# An antibody Fv against a Rieske domain: side-chain chemistry at the interface

A surface made largely of loops poses a mixed chemical problem. Exposed backbone groups and charged side chains lie among aromatic and aliphatic ones, so a binder must cover the nonpolar patches while replacing the hydrogen bonds that polar groups otherwise make with water. The site considered here belongs to a Rieske domain-containing protein from Actinomycetota, and the binder is an antibody Fv. All structures and binding effects described are computed, not measured.

Target sequence, possibly one domain of the full protein: MQLIPLKDVHEGKAKRVEIEGLRIAVTYINGSVYAFSDMCTHANYALSEGPIHAEDLTIECWKHGAQFCLKTGQAISLPATRPMNTYQVEVIDGDVYVHLPQEGSP

Starting Fv: VH: EVQLVESGGGLVQPGGSLRLSCAASGYTFKDYATHWVRQAPGKGLEWVGMIFNRSGSTRFNPNFKDRFTISADTSKNTAYLQMNSLRAEDTAVYYCATSDVYITTAQYWGQGTLVTVSS VL: DIQMTQSPSSLSASVGDRVTITCKSSQSLYESGDDKNYLAWYQQKPGKAPKLLIYWASTLQSGVPSRFSGSGSGTDFTLTISSLQPEDFATYYCQQNKYKVETFGQGTKVEIK

Predicted structure:
Amino acid sequence: MQLIPLKDVHEGKAKRVEIEGLRIAVTYINGSVYAFSDMCTHANYALSEGPIHAEDLTIECWKHGAQFCLKTGQAISLPATRPMNTYQVEVIDGDVYVHLPQEGSP
Amino acid sequence: EVQLVESGGGLVQPGGSLRLSCAASGYTFKDYATHWVRQAPGKGLEWVGMIFNRSGSTRFNPNFKDRFTISADTSKNTAYLQMNSLRAEDTAVYYCATSDVYITTAQYWGQGTLVTVSS
Amino acid sequence: DIQMTQSPSSLSASVGDRVTITCKSSQSLYESGDDKNYLAWYQQKPGKAPKLLIYWASTLQSGVPSRFSGSGSGTDFTLTISSLQPEDFATYYCQQNKYKVETFGQGTKVEIK
């Protein structure tokens, strides 16, 4: 499913996209694209509003400082203990495509 | 016992720079955030900004973001406030305070250090 | 920018009095994700650092006497001192930290009558 043109994703920043009732954040770091749920698992704060740590490949919640691995979704630091949802992505002809889980349109 | 000790305050001319230090002890520094809060003589409290000690990520009151920076050195359990292009209205007592990442509210405060910006 | 307005700006009271101070925010401080109001109360005596009394609107900080209590939700909050003691004459500040820029109220000075 087409998510966003790659040119609209600033390197080192998360871009929020709403698709099929989901809020998905998209990042582009060192030639790789990562997609994840735009919601911190310990609160409803938007992860796309937080900083990205490119050397560690993590995103940080701006409110609590919890970090998550961009590759695996695993919680790296307190207070988060549960992983964030990640999505598989592909870049085809300059567009970012995402594989959504078994949920389509309602 | 949690302790925060500010240092580096003093008299400085307008346009000058000053670096404040906040030495911390009695807690696991990297699991906390450090805040800087100032209070001009006879005035209320004004939040300057904060840092997550582990990651170095900061948030700022927009009034200061172009002139002030916040950093932390986890090997020294110390946070810093770098103040540049100082003005007379920056004259205040500067407090550091710490919050754990769960509660996020500043729980423990230092006693403050006075910065006077005057010709 | 979230404005925090305290009422009254000052008050005079006697030892033993019940004291209430209100704080109003320009936007809601309630976070549905963790069911908390991100409102704190601080006490400050002359020449001293602020001391945290209450966080999450109603949770008492460790070591704070039980005569202090906080209540309210959303935009309207109250600090109550059930029986004022001599050491409670101070200035009280509310503070919000729900948003990226944290803000304090202007303060309420509690003076001896």
């Amino acid at each position: 499913m087409q998510l966003i043109p790659l040119k609209d994703v600033h390197e080192g920043k998360a871009k929020r996209v709403e698709i099929e009732g989901l809020r998905i954040a998209v990042t582009y770091i060192n030639g790789s694209v990562y997609a994840f749920s735009d919601m911190c698992t310990h609160a409803n704060y938007a992860l796309s509003e937080g900083p990205i740590h490119a050397e560690d490949l993590t995103i940080e919640c701006w409110k609590h400082g919890a970090q998550f691995c961009l590759k695996t979704g695993q919680a790296i630091s307190l207070p988060a203990t549960r992983p964030m949802n990640t999505y598989q992505v592909e870049v085809i002809d300059g567009d970012v495509y995402v594989h959504l889980p078994q949920e389509g349109s309602p | 016992e949690v302790q925060l000790v500010e240092s580096g305050g003093g008299l400085v001319q307008p346009g000058g720079s000053l670096r404040l230090s906040c030495a911390a002890s009695g807690y696991t520094f990297k699991d906390y955030a450090t805040h800087w809060v100032r209070q001009a003589p006879g005035k209320g409290l004004e939040w300057v900004g904060m840092i997550f000690n582990r990651s170095g990520s900061t948030r700022f009151n927009p009034n200061f973001k172009d002139r002030f920076t916040i950093s932390a050195d986890t090997s020294k359990n110390t946070a810093y406030l770098q103040m540049n292009s100082l003005r007379a209205e920056d004259t205040a007592v500067y407090y550091c305070a710490t919050s754990d990442v769960y509660i996020t509210t500043a729980q423990y405060w230092g006693q403050g250090t006075l910065v006077t910006v005057s010709s | 920018d979230i404005q925090m307005t305290q009422s009254p700006s000052s008050l005079s009271a006697s030892v033993g009095d019940r004291v209430t101070i209100t704080c109003k925010s320009s936007q809601s401080l309630y976070e549905s994700g963790d069911d908390k109001n991100y409102l704190a109360w601080y006490q400050q005596k002359p020449g001293k650092a602020p001391k945290l009394l209450i966080y999450w609107a109603s949770t008492l900080q460790s070591g704070v006497p039980s005569r202090f209590s906080g209540s309210g939700s959303g935009t309207d909050f109250t600090l109550t001192i059930s029986s004022l003691q001599p050491e409670d004459f101070a200035t009280y500040y509310c503070q919000q930290n729900k948003y990226k820029v944290e803000t304090f109220g202007q303060g309420t000075k509690v003076e001896i009558k």

Binder residues carry H: for the heavy chain or L: for the light chain, and are numbered sequentially along each chain rather than by an antibody scheme. Residues without a prefix, such as histidine H53, belong to the target.

In the starting model, CDR-H2 faces H53, E60 and the loop around W62, while CDR-H3 reaches K63, H64 and P79. The light chain meets N44, Y45, E49, W62 and K63. Each variant is made from, and compared with, the current lead, which is at first the starting Fv.

## V to I at H:101, E to Y at L:31, N to D at L:97

At the outset, H:V101 rests against P79, L:E31 lies on Y45, and the backbone of L:N97 hydrogen-bonds to K63. With all three replaced, the variant is predicted to bind more tightly and becomes the current lead.

The larger H:I101 reaches L78 as well as P79. L:Y31 lies against N44 and Y45 and hydrogen-bonds to the N44 backbone, and nearby L:G33 gains a backbone hydrogen bond to N44. L:D97 keeps its backbone bond and adds a salt bridge to K63. Wider nonpolar contact, new hydrogen bonds and charge pairing could each help, but this comparison cannot separate them.

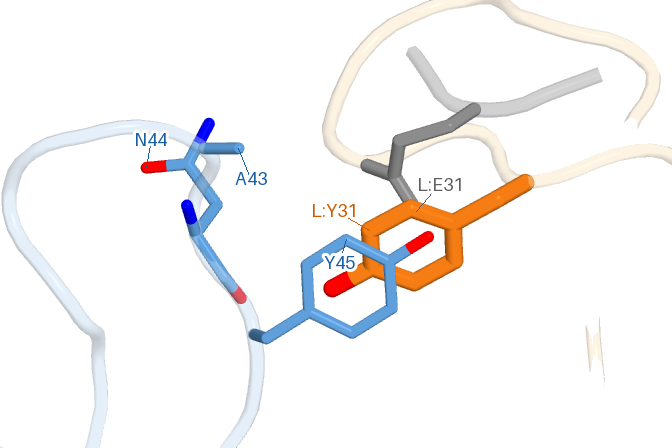
E to Y at position L:31 beside A43, N44 and Y45, with the old side chain gray, the new one orange and target residues blue. The close-ups each come from a single predicted structure, whose polar contacts are dashed; some don't hold up in repeat predictions, and the text doesn't count them.

## F to Q at H:52

H:F52, in CDR-H2, covers the target loop from W62 to G65. With glutamine in its place, predicted binding is about the same, and the edit is not kept.

H:Q52 touches only G65. H:R59 loses its hydrogen bond to the W62 backbone, while H:T104 gains one to K63. The changes may offset each other, or the ring may contribute less than its footprint suggests.

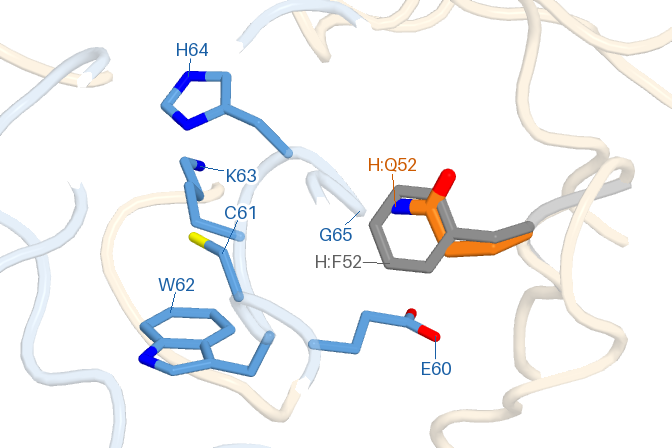
F to Q at position H:52, with target residues E60 through G65.

## E to D at L:102

L:E102, in CDR-L3, has no lasting contact with the target. Shortening it to aspartate leaves computed binding essentially level, so the current lead stands.

L:D102 also stays clear of the target, and keeping the same charge away from the interface would be expected to matter little.

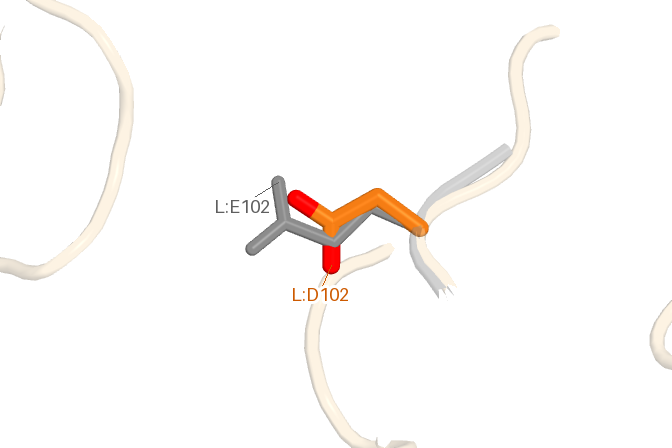
E to D at position L:102, with no target residue near enough to be drawn.

## D to R at H:31

H:D31 sits in CDR-H1 without a consistent partner on the target. Reversing its charge makes no appreciable difference to the prediction, and the aspartate stays.

H:R31 just grazes L78. A leucine side chain offers nothing for a charge to pair with, which may explain the indifference.

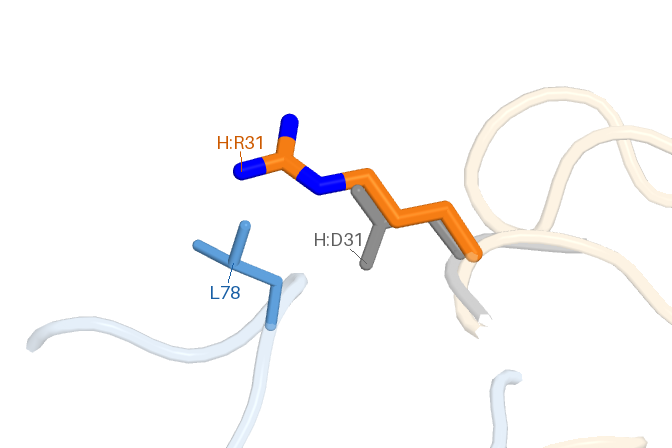
D to R at position H:31, near L78.

## R to V at H:59

H:R59, in CDR-H2, lies against W62 and hydrogen-bonds to its backbone. The valine variant is predicted to bind much more weakly and is set aside.

H:V59 hardly reaches W62, and a new hydrogen bond from H:T104 to K63 does not compensate. Valine is short and has no side-chain donor, so it probably forfeits both of arginine's roles.

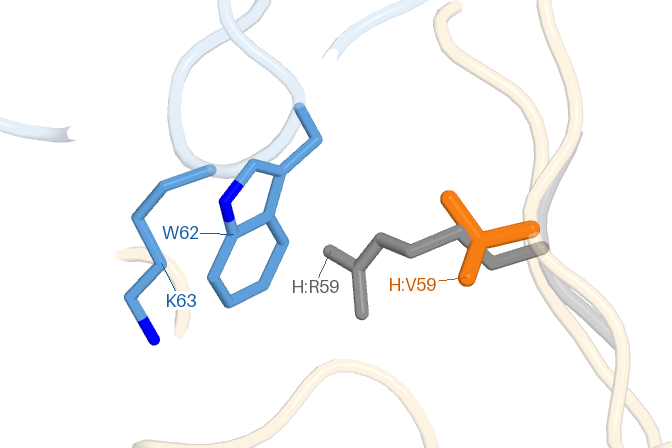
R to V at position H:59, beside W62 and K63.

## R to K at H:59

Lysine now replaces the same arginine, with its side-chain and backbone contacts to W62. Computed binding goes down, though less steeply than with valine, and the current lead keeps H:R59.

H:K59 preserves the positive charge and the hydrogen bond but no longer lies against the tryptophan. Arginine's flat guanidinium group suits an aromatic neighbor, and the series suggests that this contact matters in addition to the bond. Consistent with that, the H:Q52 variant loses only the bond from H:R59, at no evident net cost.

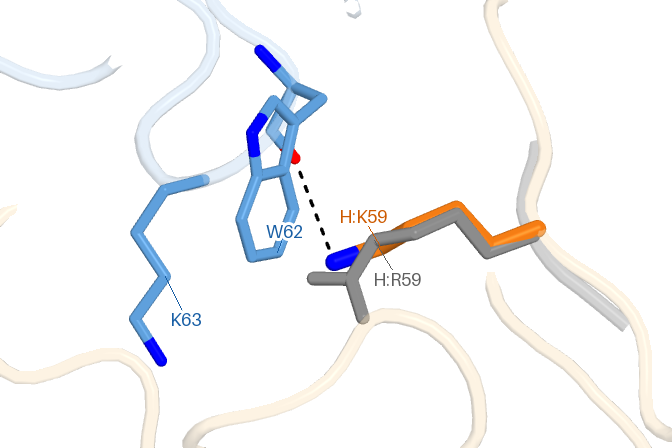
R to K at position H:59, beside W62 and K63.

## S to P at H:55

H:S55, in CDR-H2, hydrogen-bonds to E60 on a target strand. The proline variant comes out far behind in the prediction and is dropped.

H:P55 presses against E60 and Q67 without that bond, and H:S57 loses its bond to H53, although H:T104 gains one to K63. Proline cannot donate a hydrogen bond to a carboxylate, and its rigid ring may also disturb the placement of the neighboring serine.

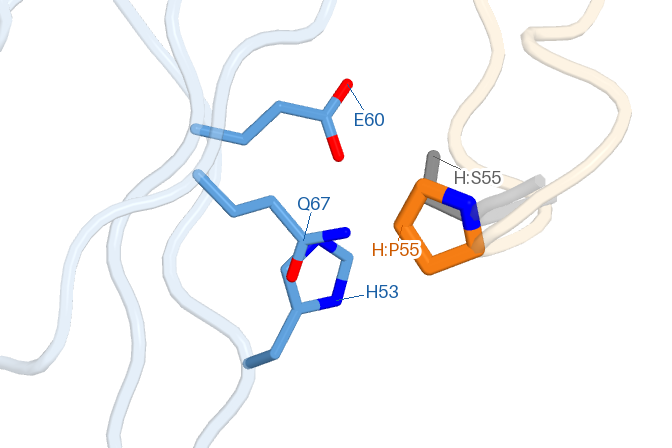
S to P at position H:55, with H53, E60 and Q67.

## S to T at H:57, Y to N at L:31, K to P at L:100

H:S57 hydrogen-bonds to both H53 and E60. L:Y31 contacts N44 and Y45 and bonds to the N44 backbone, while L:K100 lies along E49 and W62 and bonds to the E49 backbone. Predicted binding is weaker after the three edits, and none is carried forward.

H:T57 keeps the bond to E60 and touches P51 but lets go of H53. L:N31 stays on Y45 and bonds to the A43 backbone instead, and L:P100 retains only W62. The L:G33 bond to N44 also disappears. New bonds from H:T104 to K63 and from L:Y38 to H64 apparently fall short of replacing these losses, and no single edit can be blamed.

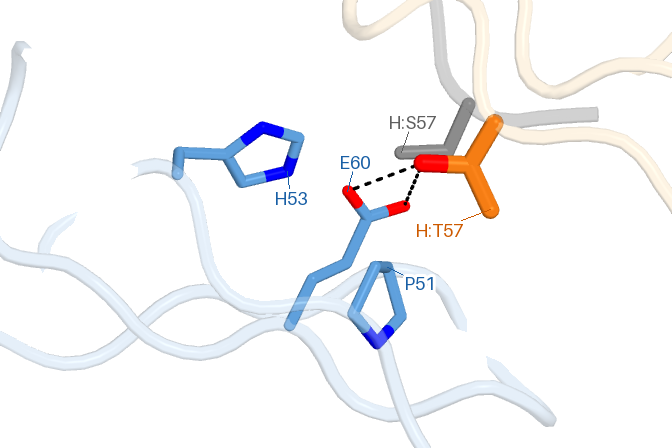
S to T at position H:57, with P51, H53 and E60.

## S to H at H:57, G to S at L:33, K to L at L:98

In the current lead, H:S57 bridges H53 and E60, the L:G33 backbone bonds to N44, and L:K98 only brushes W62 and K63. This combination comes out behind in the prediction, so the current lead is unchanged.

H:H57 rests on P51, L:S33 on N44 and L:L98 on Y45, and none of them hydrogen-bonds to the target. Trading directed polar bonds for simple contact is a plausible cause, though the share of each edit is unknown.

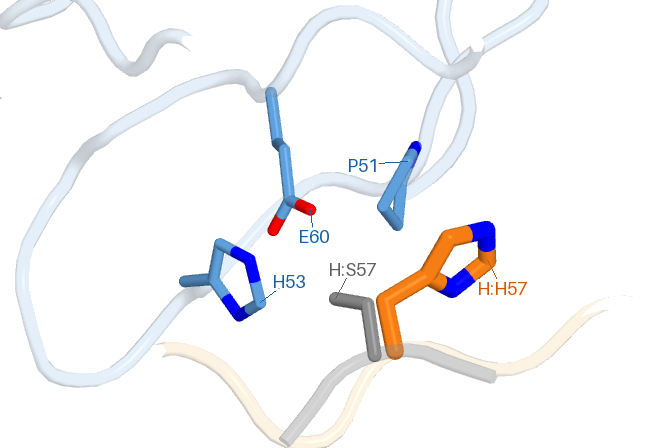
S to H at position H:57, with P51, H53 and E60.

## Y to S at L:99

L:Y99, in CDR-L3, makes only glancing contact with W62. With serine here, computed binding goes up, and the variant becomes the current lead.

L:S99 is just as marginal a neighbor of W62, so the contacts do not explain the gain. A smaller residue might let the loop settle more easily, but that is conjecture.

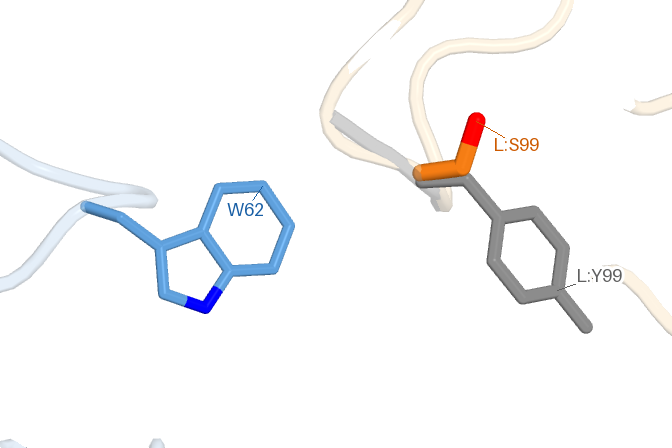
Y to S at position L:99, near W62.

## S to T at H:55, Y to Q at H:102, G to R at L:33

H:S55 bonds to E60, H:Y102 rests on P79, and L:G33 bonds through its backbone to N44. Predicted binding is far weaker with these edits, and they are discarded.

Each replacement keeps its partner. H:T55 still bonds to E60 while pressing on E60 and Q67, H:Q102 touches P79, and L:R33 lies against N44 and bonds to its backbone. However, L:R33 also brings a positive charge close to the target's R23. That repulsion, crowding at H:55 or the loss of an aromatic ring against proline could each contribute.

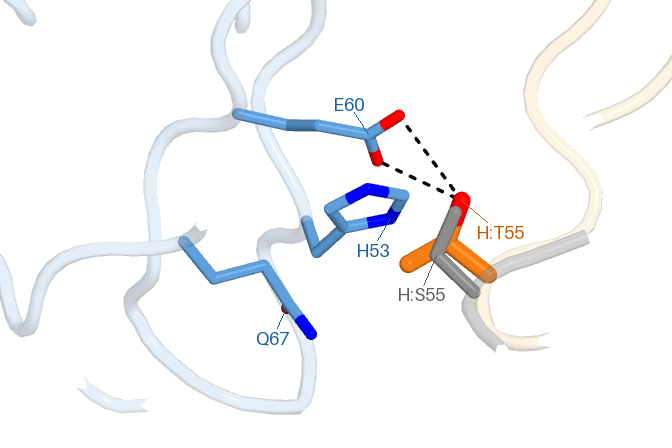
S to T at position H:55, with H53, E60 and Q67.

## Y to D at L:31

L:Y31, in CDR-L1, lies on Y45 and hydrogen-bonds to the N44 backbone. The aspartate variant is predicted to bind more weakly, and tyrosine is retained.

L:D31 still touches Y45, but the bonds to N44 from both this position and L:G33 are gone, as is the contact of H:F52 with K63. Tyrosine probably suits the site by combining a broad ring with a far-reaching hydroxyl. This fits the other variants, since glutamate and asparagine here also belong to designs with weaker predicted binding, albeit alongside other differences.

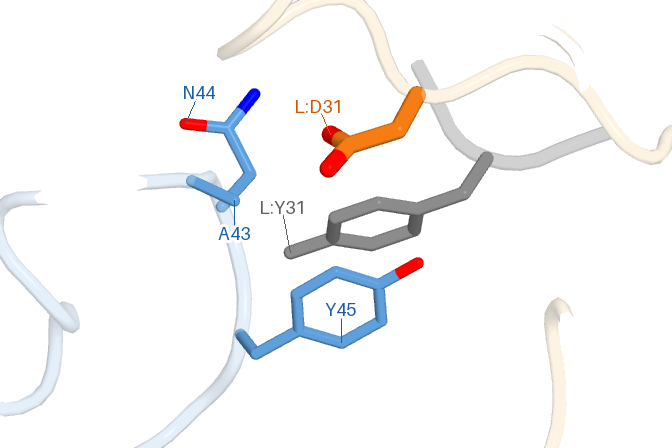
Y to D at position L:31, with A43, N44 and Y45.

## D to E at L:34

L:D34, in CDR-L1, sits at the fringe of A43, Y45 and H64. Lengthened to glutamate, it gives a variant that comes out ahead in the prediction and takes over as the current lead.

L:E34 settles against A43 and Y45 and hydrogen-bonds to Y45 and H64. L:Y31 gains a bond to the A43 backbone, while L:G33 gives up its bond to N44. Since the charge is unchanged, reach is the likely reason: the extra methylene delivers the carboxylate to partners that aspartate only approaches.

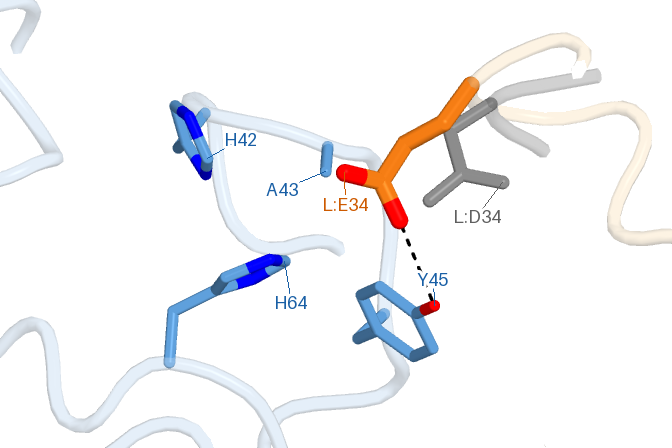
D to E at position L:34, with H42, A43, Y45 and H64.

## S to V at H:55, I to N at H:101, G to K at L:33

H:S55 bonds to E60, H:I101 covers L78 and P79, and L:G33 now only skims A43 and N44. Computed binding falls sharply with the three edits, and the current lead stays.

The model cannot place this variant reliably, so its contacts are unknown. On chemical grounds, valine removes a donor for E60, asparagine puts a polar group by a nonpolar patch, and lysine might repel R23.

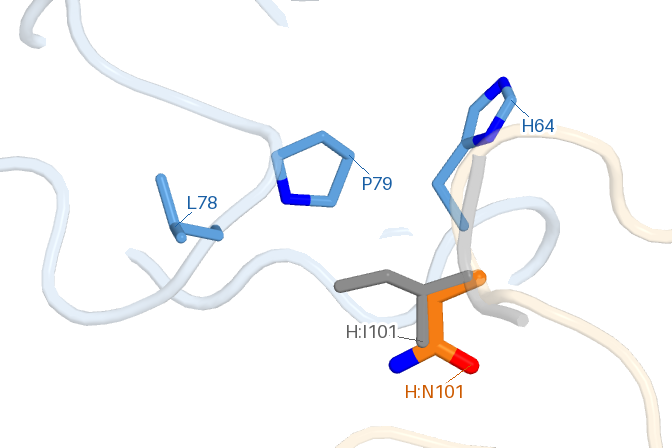
I to N at position H:101, with H64, L78 and P79.

## I to N at H:101, K to Y at L:98, K to H at L:100

H:I101 lies against L78 and P79, L:K98 is at the edge of W62 and K63, and L:K100 contacts E49 and W62 and bonds to the E49 backbone. The variant is predicted to bind far more weakly and is not adopted.

H:N101 leaves L78 and P79 and makes a backbone hydrogen bond to H64. L:Y98 remains peripheral, and L:H100 bonds to E49 and stays on W62. Uncovering the nonpolar patch is a reasonable suspect, as is losing lysine's charge near E49, but neither edit is tested alone.

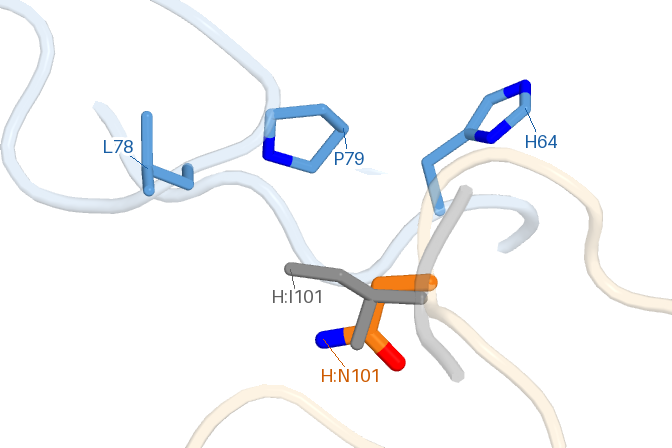
I to N at position H:101, with H64, L78 and P79.

## S to K at H:57

The hydroxyl of H:S57 links H53 and E60. With lysine in its place, predicted binding is much weaker, and serine stays.

No dependable binding pose emerges. Although lysine could in principle pair with E60, it is probably too long for a spot where serine reaches both partners. The threonine and histidine variants, which carry other edits too, likewise lose the link to H53.

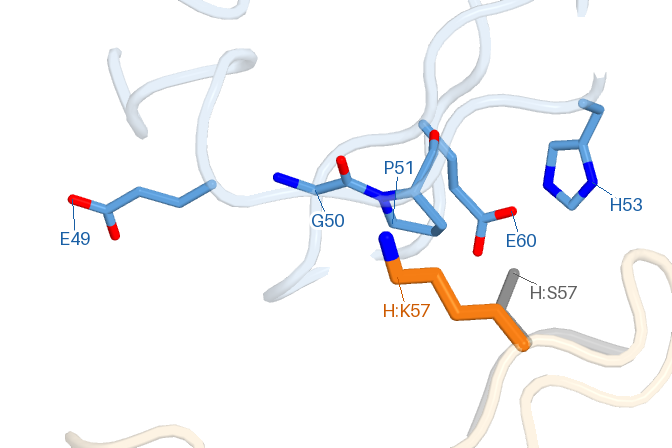
S to K at position H:57, laid onto the earlier design's pose, with E49, G50, P51, H53 and E60.

## The final design

The best design overall is the variant that introduces D to E at position L:34. It also carries V to I at H:101, E to Y at L:31, N to D at L:97 and Y to S at L:99. It is predicted to bind far more tightly than the starting Fv, and its interface is modelled with confidence.

Final Fv: VH: EVQLVESGGGLVQPGGSLRLSCAASGYTFKDYATHWVRQAPGKGLEWVGMIFNRSGSTRFNPNFKDRFTISADTSKNTAYLQMNSLRAEDTAVYYCATSDIYITTAQYWGQGTLVTVSS VL: DIQMTQSPSSLSASVGDRVTITCKSSQSLYYSGEDKNYLAWYQQKPGKAPKLLIYWASTLQSGVPSRFSGSGSGTDFTLTISSLQPEDFATYYCQQDKSKVETFGQGTKVEIK

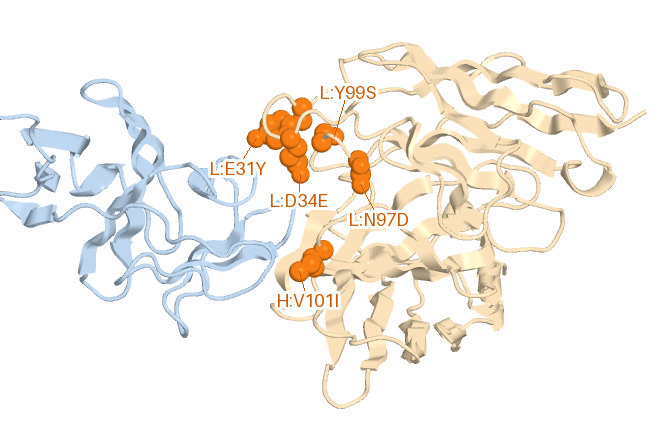
The whole final complex, with the target pale blue, the binder pale orange and the side chains that differ from the start as orange spheres.

## What the target wants from a binder

In CDR-H2, the predictions favor small hydroxyl side chains facing E60 and H53, with serine at both H:55 and H:57. At H:59 they favor arginine, which can lie against W62 and bond to its backbone. In CDR-L1 they favor tyrosine at L:31 for the A43 to Y45 loop, and glutamate at L:34, long enough to reach Y45 and H64. Serine is preferred to tyrosine at L:99, for reasons the contacts do not reveal.

Other preferences rest on combined edits and are less certain: nonpolar H:I101 and H:Y102 over the L78 and P79 patch, acidic L:D97 opposite K63, and L:K100 along E49 and W62. The substitutions tried at H:31, H:52 and L:102 make little predicted difference.

The predictions argue against proline at H:55, lysine at H:57, valine or even lysine at H:59, and aspartate at L:31. More tentatively, they disfavor other larger replacements for the CDR-H2 serines, a polar residue at H:101, and a positive charge at L:33 near the target's R23.